# Fitting an antibody Fv to excisionase

This site on excisionase poses a mixed chemical problem. A loop carrying neighboring leucines lies among charged and polar side chains, so a binder has to cover a greasy patch while satisfying the polar groups around it.

Target sequence: MNNIVLLVPNDWVSEKVLIAVTGLKPGTITRARKESWLLGREYLHISPDGNPKPSSECMYNRKAVDQWIEAQKKNQPGAKTA

Starting Fv: VH: QVQLVQSGAEVKKPGASVKVSCKASGYDFALHFMHWVRQAPGQGLEWMGYINLPERSIKYNEKFKGKATMTSDTSASTAYMELSSLRSDDTAVYYCARISLEYMALYYWGQGTTVTVSS VL: DIVMTQSPSTLSASVGDRVTITCKASQSVFTYVAWYQQKPGKAPKLLISDASTLASGVPSRFSGSGSGTEFTLTISSLQPDDFATYFCQQDLSTVLTFGQGTKLEIK

Every structure and outcome here is computed, and none comes from measurement. Numbering runs sequentially along each chain rather than following an antibody scheme. Binder residues are marked heavy or light; unmarked residues belong to the target. Each mutant is made from and compared with the template, the best design so far.

## Heavy Leu31Ile

Heavy Leu31, in CDR-H1, rests against Lys53 and Pro54. Assuming the binder acquires this change, the complex is predicted to be about as stable as before. Isoleucine meets His45, Pro52 and Lys53, apparently trading one patch for a comparable one. The template keeps leucine.

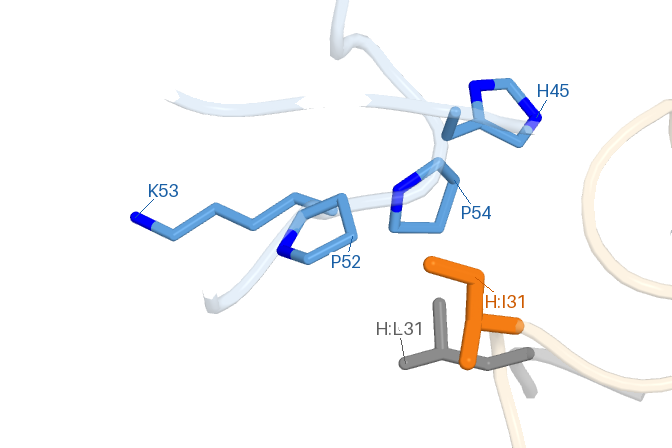
Heavy Leu31Ile, with the old side chain gray, the new one orange, and target His45, Pro52, Lys53 and Pro54 blue. The close-ups each come from a single predicted structure, whose polar contacts are dashed; the description keeps to bonds found in a majority of the models.

## Light Gln27Tyr + light Leu96Phe

Light Gln27 in CDR-L1 lies against Lys74, while light Leu96 in CDR-L3 has no consistent partner. These changes, applied together, yield a tighter predicted binder, which becomes the template. The tyrosine stays on Lys74, now joined by framework light Ile2, and the phenylalanine reaches Leu38. Broader nonpolar contact probably helps, though neither ring can be credited alone.

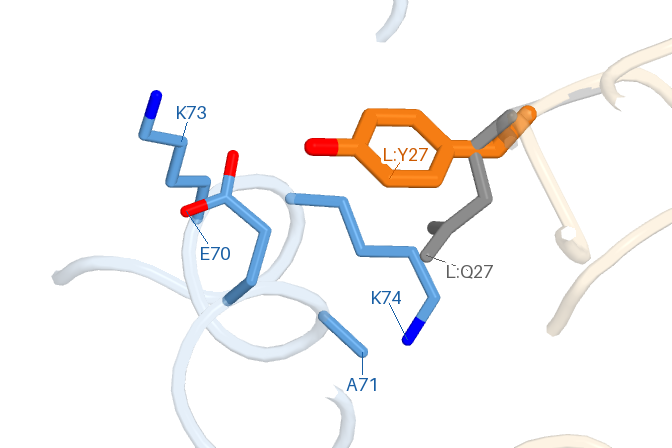
Light Gln27Tyr with target Glu70, Ala71, Lys73 and Lys74.

## Heavy Ser57Lys + light Phe96Ile

Heavy Ser57 in CDR-H2 sits against Lys34 and hydrogen-bonds to its backbone; light Phe96 contacts Leu38. Computed outcome: the pair destabilizes the complex and is dropped. The lysine forms a salt bridge with Glu35, but both original contacts disappear. Heavy Asn52 also loses its hydrogen bond to Arg33, and heavy Glu55 its packing there. The new charge pair seemingly cannot repay these losses.

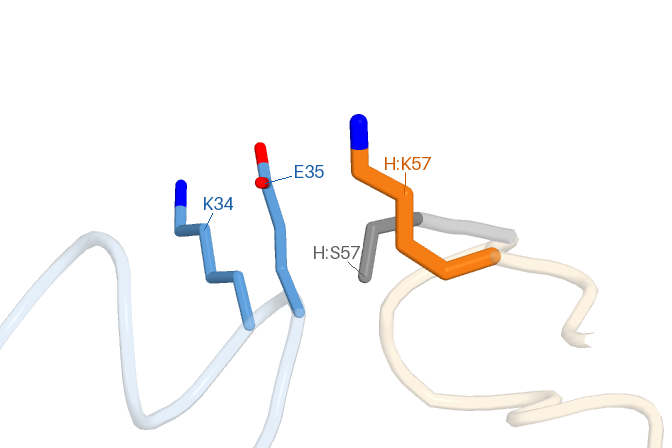
Heavy Ser57Lys with target Lys34 and Glu35.

## Light Ser93Asn

Light Ser93 in CDR-L3 makes no lasting contact. The way I read the prediction, asparagine is a non-event for binding, so serine stays. The amide grazes Ser36, Trp68 and Ala71, while heavy Lys59 and light Thr94 gain hydrogen bonds to the backbone of Glu35 and Ser36, respectively. The contacts do not explain why this brings no benefit.

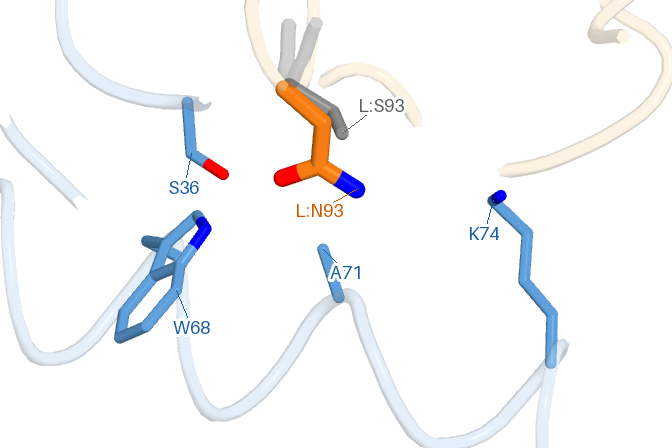
Light Ser93Asn with target Ser36, Trp68, Ala71 and Lys74.

## Heavy Met104Leu + light Asp91Ser

Heavy Met104 in CDR-H3 covers Leu38, Gly40 and Arg41. Light Asp91 in CDR-L3 holds Arg41 through a salt bridge and a backbone hydrogen bond. With both changes, the modelled complex is about equally stable, and the template stands. Leucine retains Gly40 and Arg41, and serine keeps only the backbone bond, suggesting that the salt bridge is dispensable.

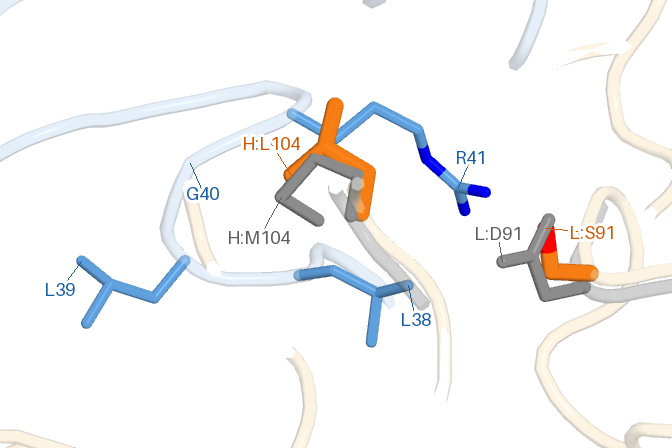
Heavy Met104Leu + light Asp91Ser with target Leu38, Leu39, Gly40 and Arg41.

## Light Asp91Gln

This change removes the charge that pairs light Asp91 with Arg41. Applied alone, it yields a binder predicted to roughly match the template, and is not kept. The backbone bond persists, and light Leu92 adds its own to Arg41. Main-chain bonding may matter more here than charge.

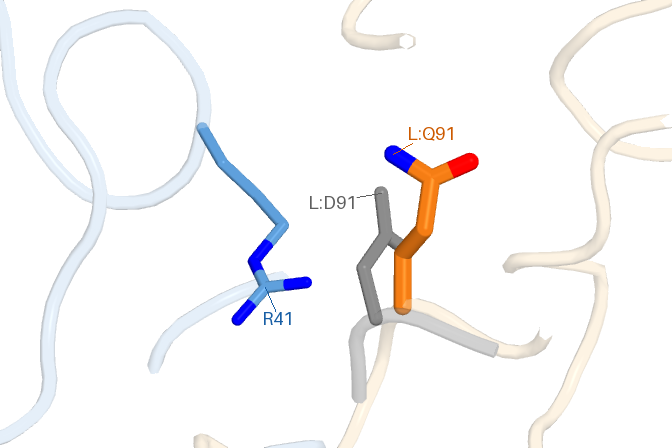
Light Asp91Gln with target Arg41.

## Heavy Asn52Trp

Heavy Asn52 in CDR-H2 hydrogen-bonds to the backbone of Arg33. Predicted outcome: tryptophan greatly destabilizes the complex, so asparagine stays. The mutant cannot be placed reliably on the target, leaving its contacts unknown. Plausibly, an indole cannot fit where a small amide approaches the main chain.

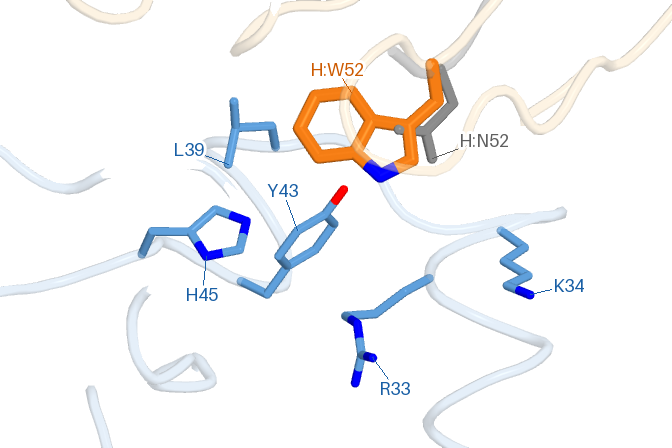
Heavy Asn52Trp laid onto the template's pose, with target Arg33, Lys34, Leu39, Tyr43 and His45.

## Heavy Phe33Tyr

Heavy Phe33 in CDR-H1 lies over Leu38 and Leu39. As I see it, tyrosine is a gain for predicted binding, and it enters the template. It keeps both leucine contacts and adds hydrogen bonds to Tyr43 and the backbone of Trp37 and Leu39. Heavy Ile99 also settles against Leu38. The hydroxyl likely satisfies polar groups beside the greasy patch without sacrificing ring packing.

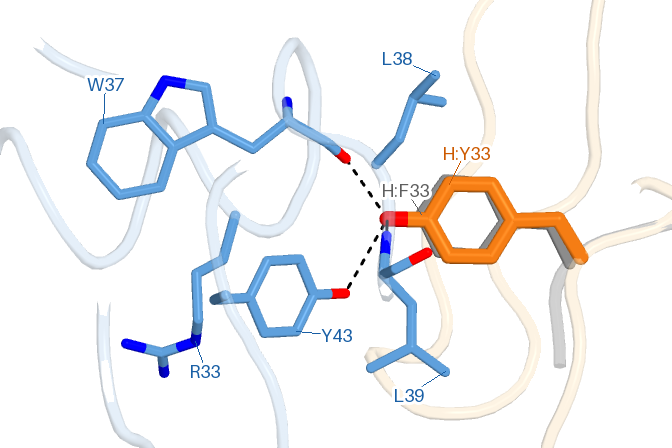
Heavy Phe33Tyr with target Arg33, Trp37, Leu38, Leu39 and Tyr43.

## Light Tyr27Gln + light Asp91Ser

Light Tyr27 leans on Lys74, and light Asp91 pairs with Arg41. Assuming both are replaced, the complex is expected to be less stable; the template stands. Glutamine still meets Lys74, and light Ser91 and light Leu92 bond to Arg41 through their backbones. Gone are the salt bridge, the packing of light Ile2 and heavy Ile99, and the bond from heavy Glu55 to Lys34. Since light Asp91 was replaceable earlier, I suspect the missing tyrosine, though this pair does not isolate it.

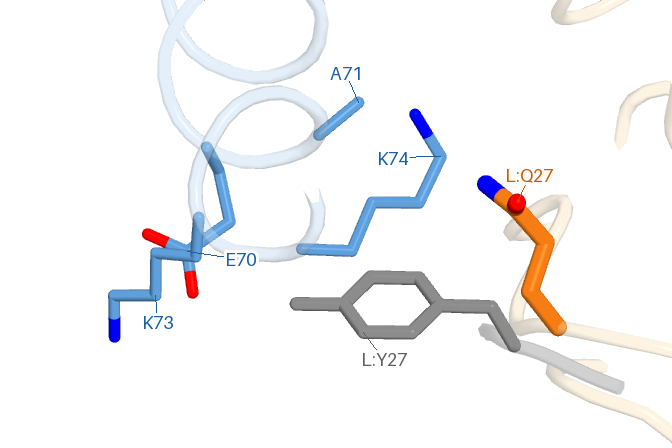
Light Tyr27Gln with target Glu70, Ala71, Lys73 and Lys74.

## Heavy Glu55Asp

Heavy Glu55 in CDR-H2 lies along Arg33 and Lys34, with a salt bridge to the former and a backbone hydrogen bond to the latter. Aspartate here yields a far looser predicted binder and is discarded. No trustworthy bound arrangement emerges. Because the charge is conserved, the shorter reach is a likely cause.

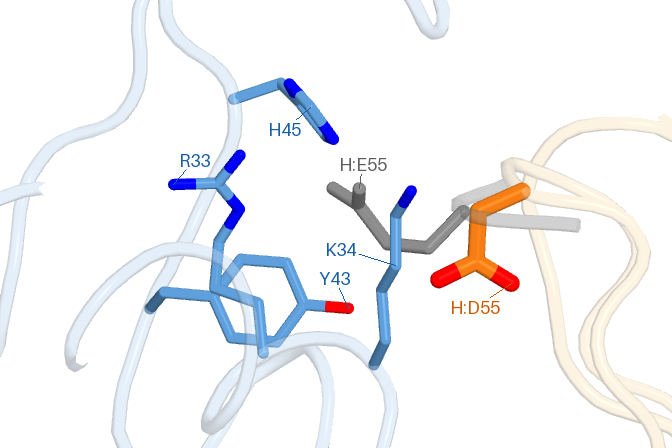
Heavy Glu55Asp with target Arg33, Lys34, Tyr43 and His45.

## Heavy Tyr50His

Heavy Tyr50 in CDR-H2 skims the stretch from Lys34 to Leu38. Modelled outcome: histidine leaves stability essentially unchanged and is not adopted. It brushes only Leu38, so the other glancing contacts probably contribute little.

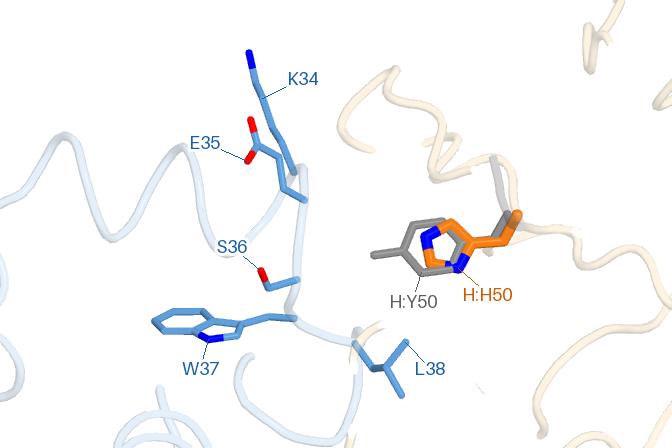
Heavy Tyr50His with target Lys34, Glu35, Ser36, Trp37 and Leu38.

## Heavy Glu55Leu + heavy Ile99Leu

Heavy Glu55 engages Arg33 and Lys34, while heavy Ile99 in CDR-H3 touches Leu38. To my eye, this pair is a loss for predicted binding, and neither change is kept. Both leucines preserve their local packing, but the glutamate's salt bridge and backbone bond vanish. So do the heavy Asn52 bond to Arg33 and the packing of light Tyr32 against Gln67 and light Phe96 against Leu38. Lost polar anchoring may be responsible, although the two changes cannot be separated.

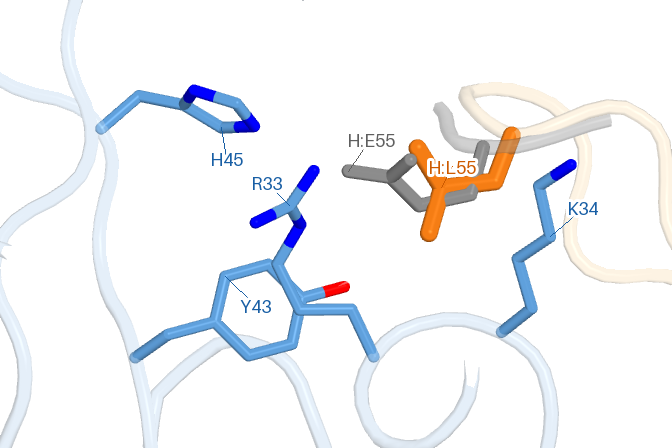
Heavy Glu55Leu with target Arg33, Lys34, Tyr43 and His45.

## Light Phe96His

Light Phe96 presses against Leu38. If the binder acquires histidine here, the computed complex is about as stable as before, and phenylalanine stays. Histidine also reaches Leu38, and heavy Pro54 now meets target Pro54. A flat ring seems to suit this contact, which neither leucine nor isoleucine sustained.

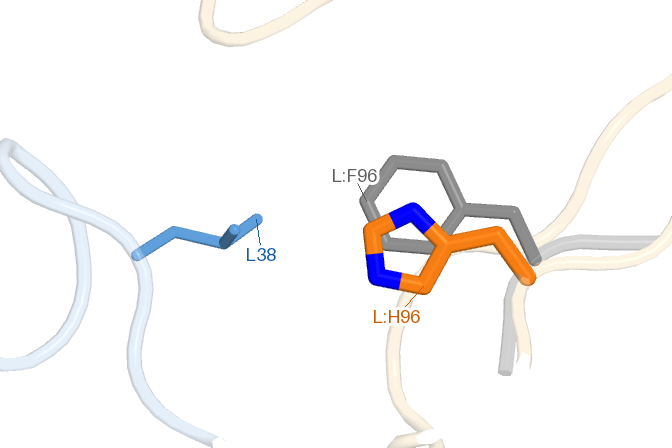
Light Phe96His with target Leu38.

## Heavy Leu101Tyr + heavy Met104Trp

In CDR-H3, heavy Leu101 contacts Leu39, and heavy Met104 spans Leu38, Gly40 and Arg41. These changes, applied to the template, yield a much looser modelled binder and are dropped. Its placement is too uncertain to read contacts from. Either large ring, or both, may crowd the target's loop.

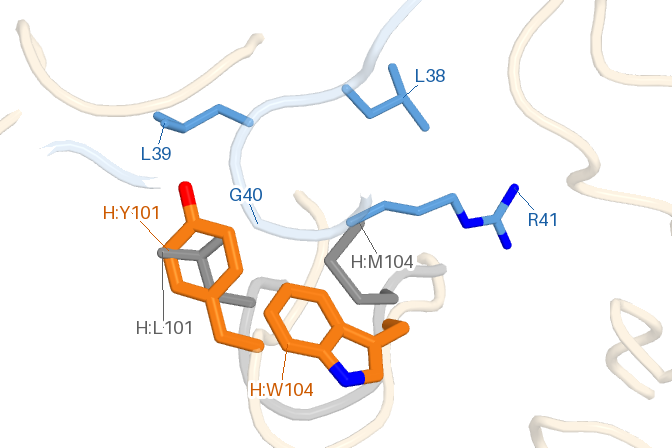
Heavy Leu101Tyr + heavy Met104Trp with target Leu38, Leu39, Gly40 and Arg41.

## Heavy Lys59Arg + heavy Met104Glu

Heavy Lys59 in CDR-H2 only grazes Glu35, whereas heavy Met104 sits against the leucine-bearing loop. Expected outcome: the pair strongly destabilizes the complex, and the template stands. Arginine hydrogen-bonds to the Glu35 backbone, but glutamate loses Leu38 and scarcely reaches Gly40 and Arg41, forming no salt bridge. Putting charge into a nonpolar contact is the likelier cause, though it is not tested alone.

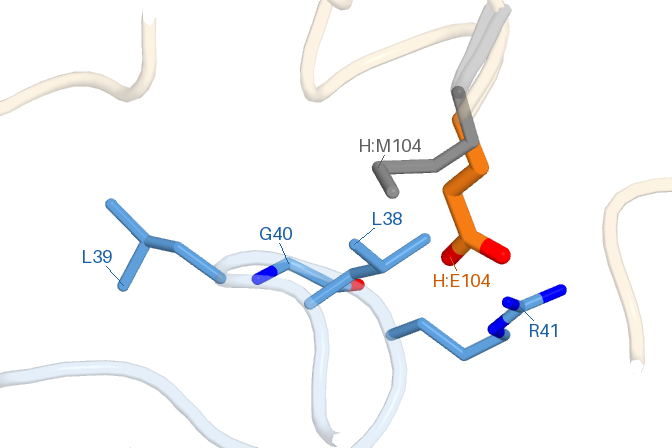
Heavy Met104Glu with target Leu38, Leu39, Gly40 and Arg41.

## Heavy Ala30Gly

Heavy Ala30 in CDR-H1 makes faint contact with target Pro54. I read glycine as a non-event for computed binding, and alanine remains. The faint contact persists, suggesting that the methyl group does little.

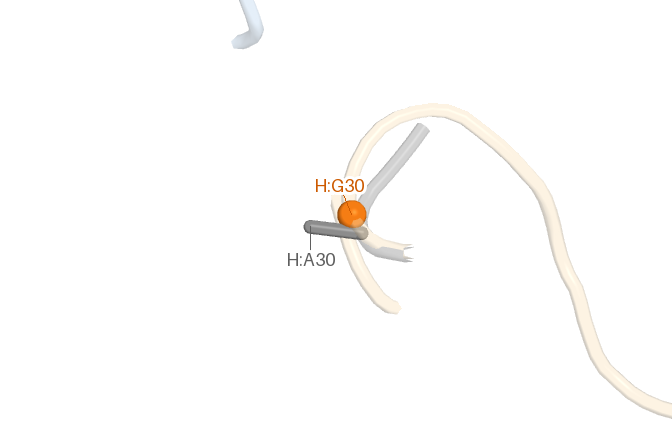
Heavy Ala30Gly, with no target residue near enough to draw.

## Light Thr94Gly

Light Thr94 in CDR-L3 rests against Ser36. Assuming the binder acquires glycine, the complex is predicted to be more stable, and this mutant becomes the template. Glycine and Ser36 form a hydrogen bond between their backbones. Heavy Lys59 now lies against Glu35 and bonds to its backbone, while light Tyr32 loses its packing against Gln67. Removing the branched side chain may allow a closer main-chain fit; extra bonds alone seem insufficient, since similar ones accompanied light Ser93Asn without benefit.

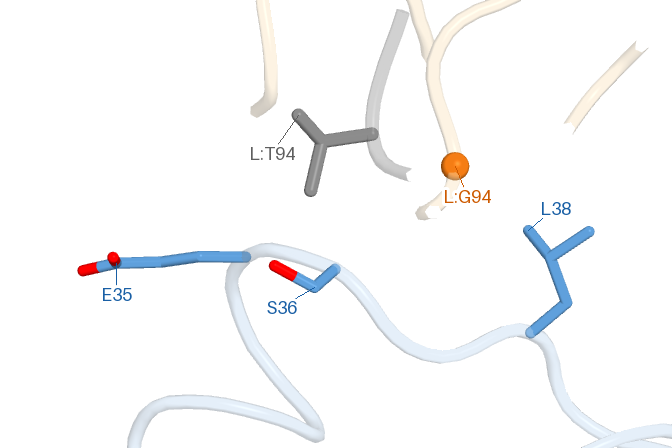
Light Thr94Gly with target Glu35, Ser36 and Leu38.

## Heavy Phe33Tyr + light Gln27Tyr + light Thr94Gly + light Leu96Phe

The best design carries these four changes. Its predicted binding is far better than that of the starting Fv, and its interface is modelled with confidence.

Final Fv: VH: QVQLVQSGAEVKKPGASVKVSCKASGYDFALHYMHWVRQAPGQGLEWMGYINLPERSIKYNEKFKGKATMTSDTSASTAYMELSSLRSDDTAVYYCARISLEYMALYYWGQGTTVTVSS VL: DIVMTQSPSTLSASVGDRVTITCKASYSVFTYVAWYQQKPGKAPKLLISDASTLASGVPSRFSGSGSGTEFTLTISSLQPDDFATYFCQQDLSGVFTFGQGTKLEIK

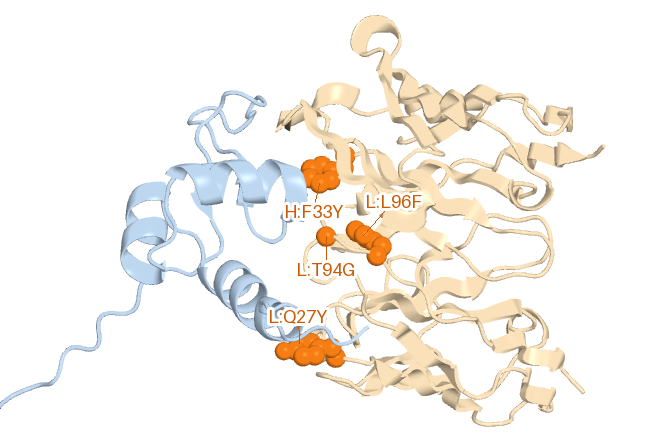
The whole final complex, with the target pale blue, the binder pale orange, and side chains that differ from the start as orange spheres.

## What this target wants

The predictions favor nonpolar cover over Leu38 and Leu39, edged with hydrogen bonds to the target's backbone. Tyrosine at heavy 33 supplies both. Around it, they favor a flat ring at light 96, leucine at heavy 101, and methionine or a similar side chain at heavy 104.

Along Arg33 to Ser36, the favored partners are small polar residues at heavy 52 and heavy 57, glutamate's reach and charge at heavy 55, and glycine at light 94, with heavy Lys59 beside Glu35. On the helix bearing Lys74, tyrosine appears preferable at light 27, while light Phe30, light Tyr32 and light Leu92 make contacts whose importance is untested. Backbone bonding to Arg41 seems sufficient at light 91.

The predictions argue against bulk at heavy 52 and a shorter acid at heavy 55. From paired changes, they also caution against enlarging heavy 101 and heavy 104 together, placing charge at heavy 104, or giving up backbone bonding and packing for a new salt bridge.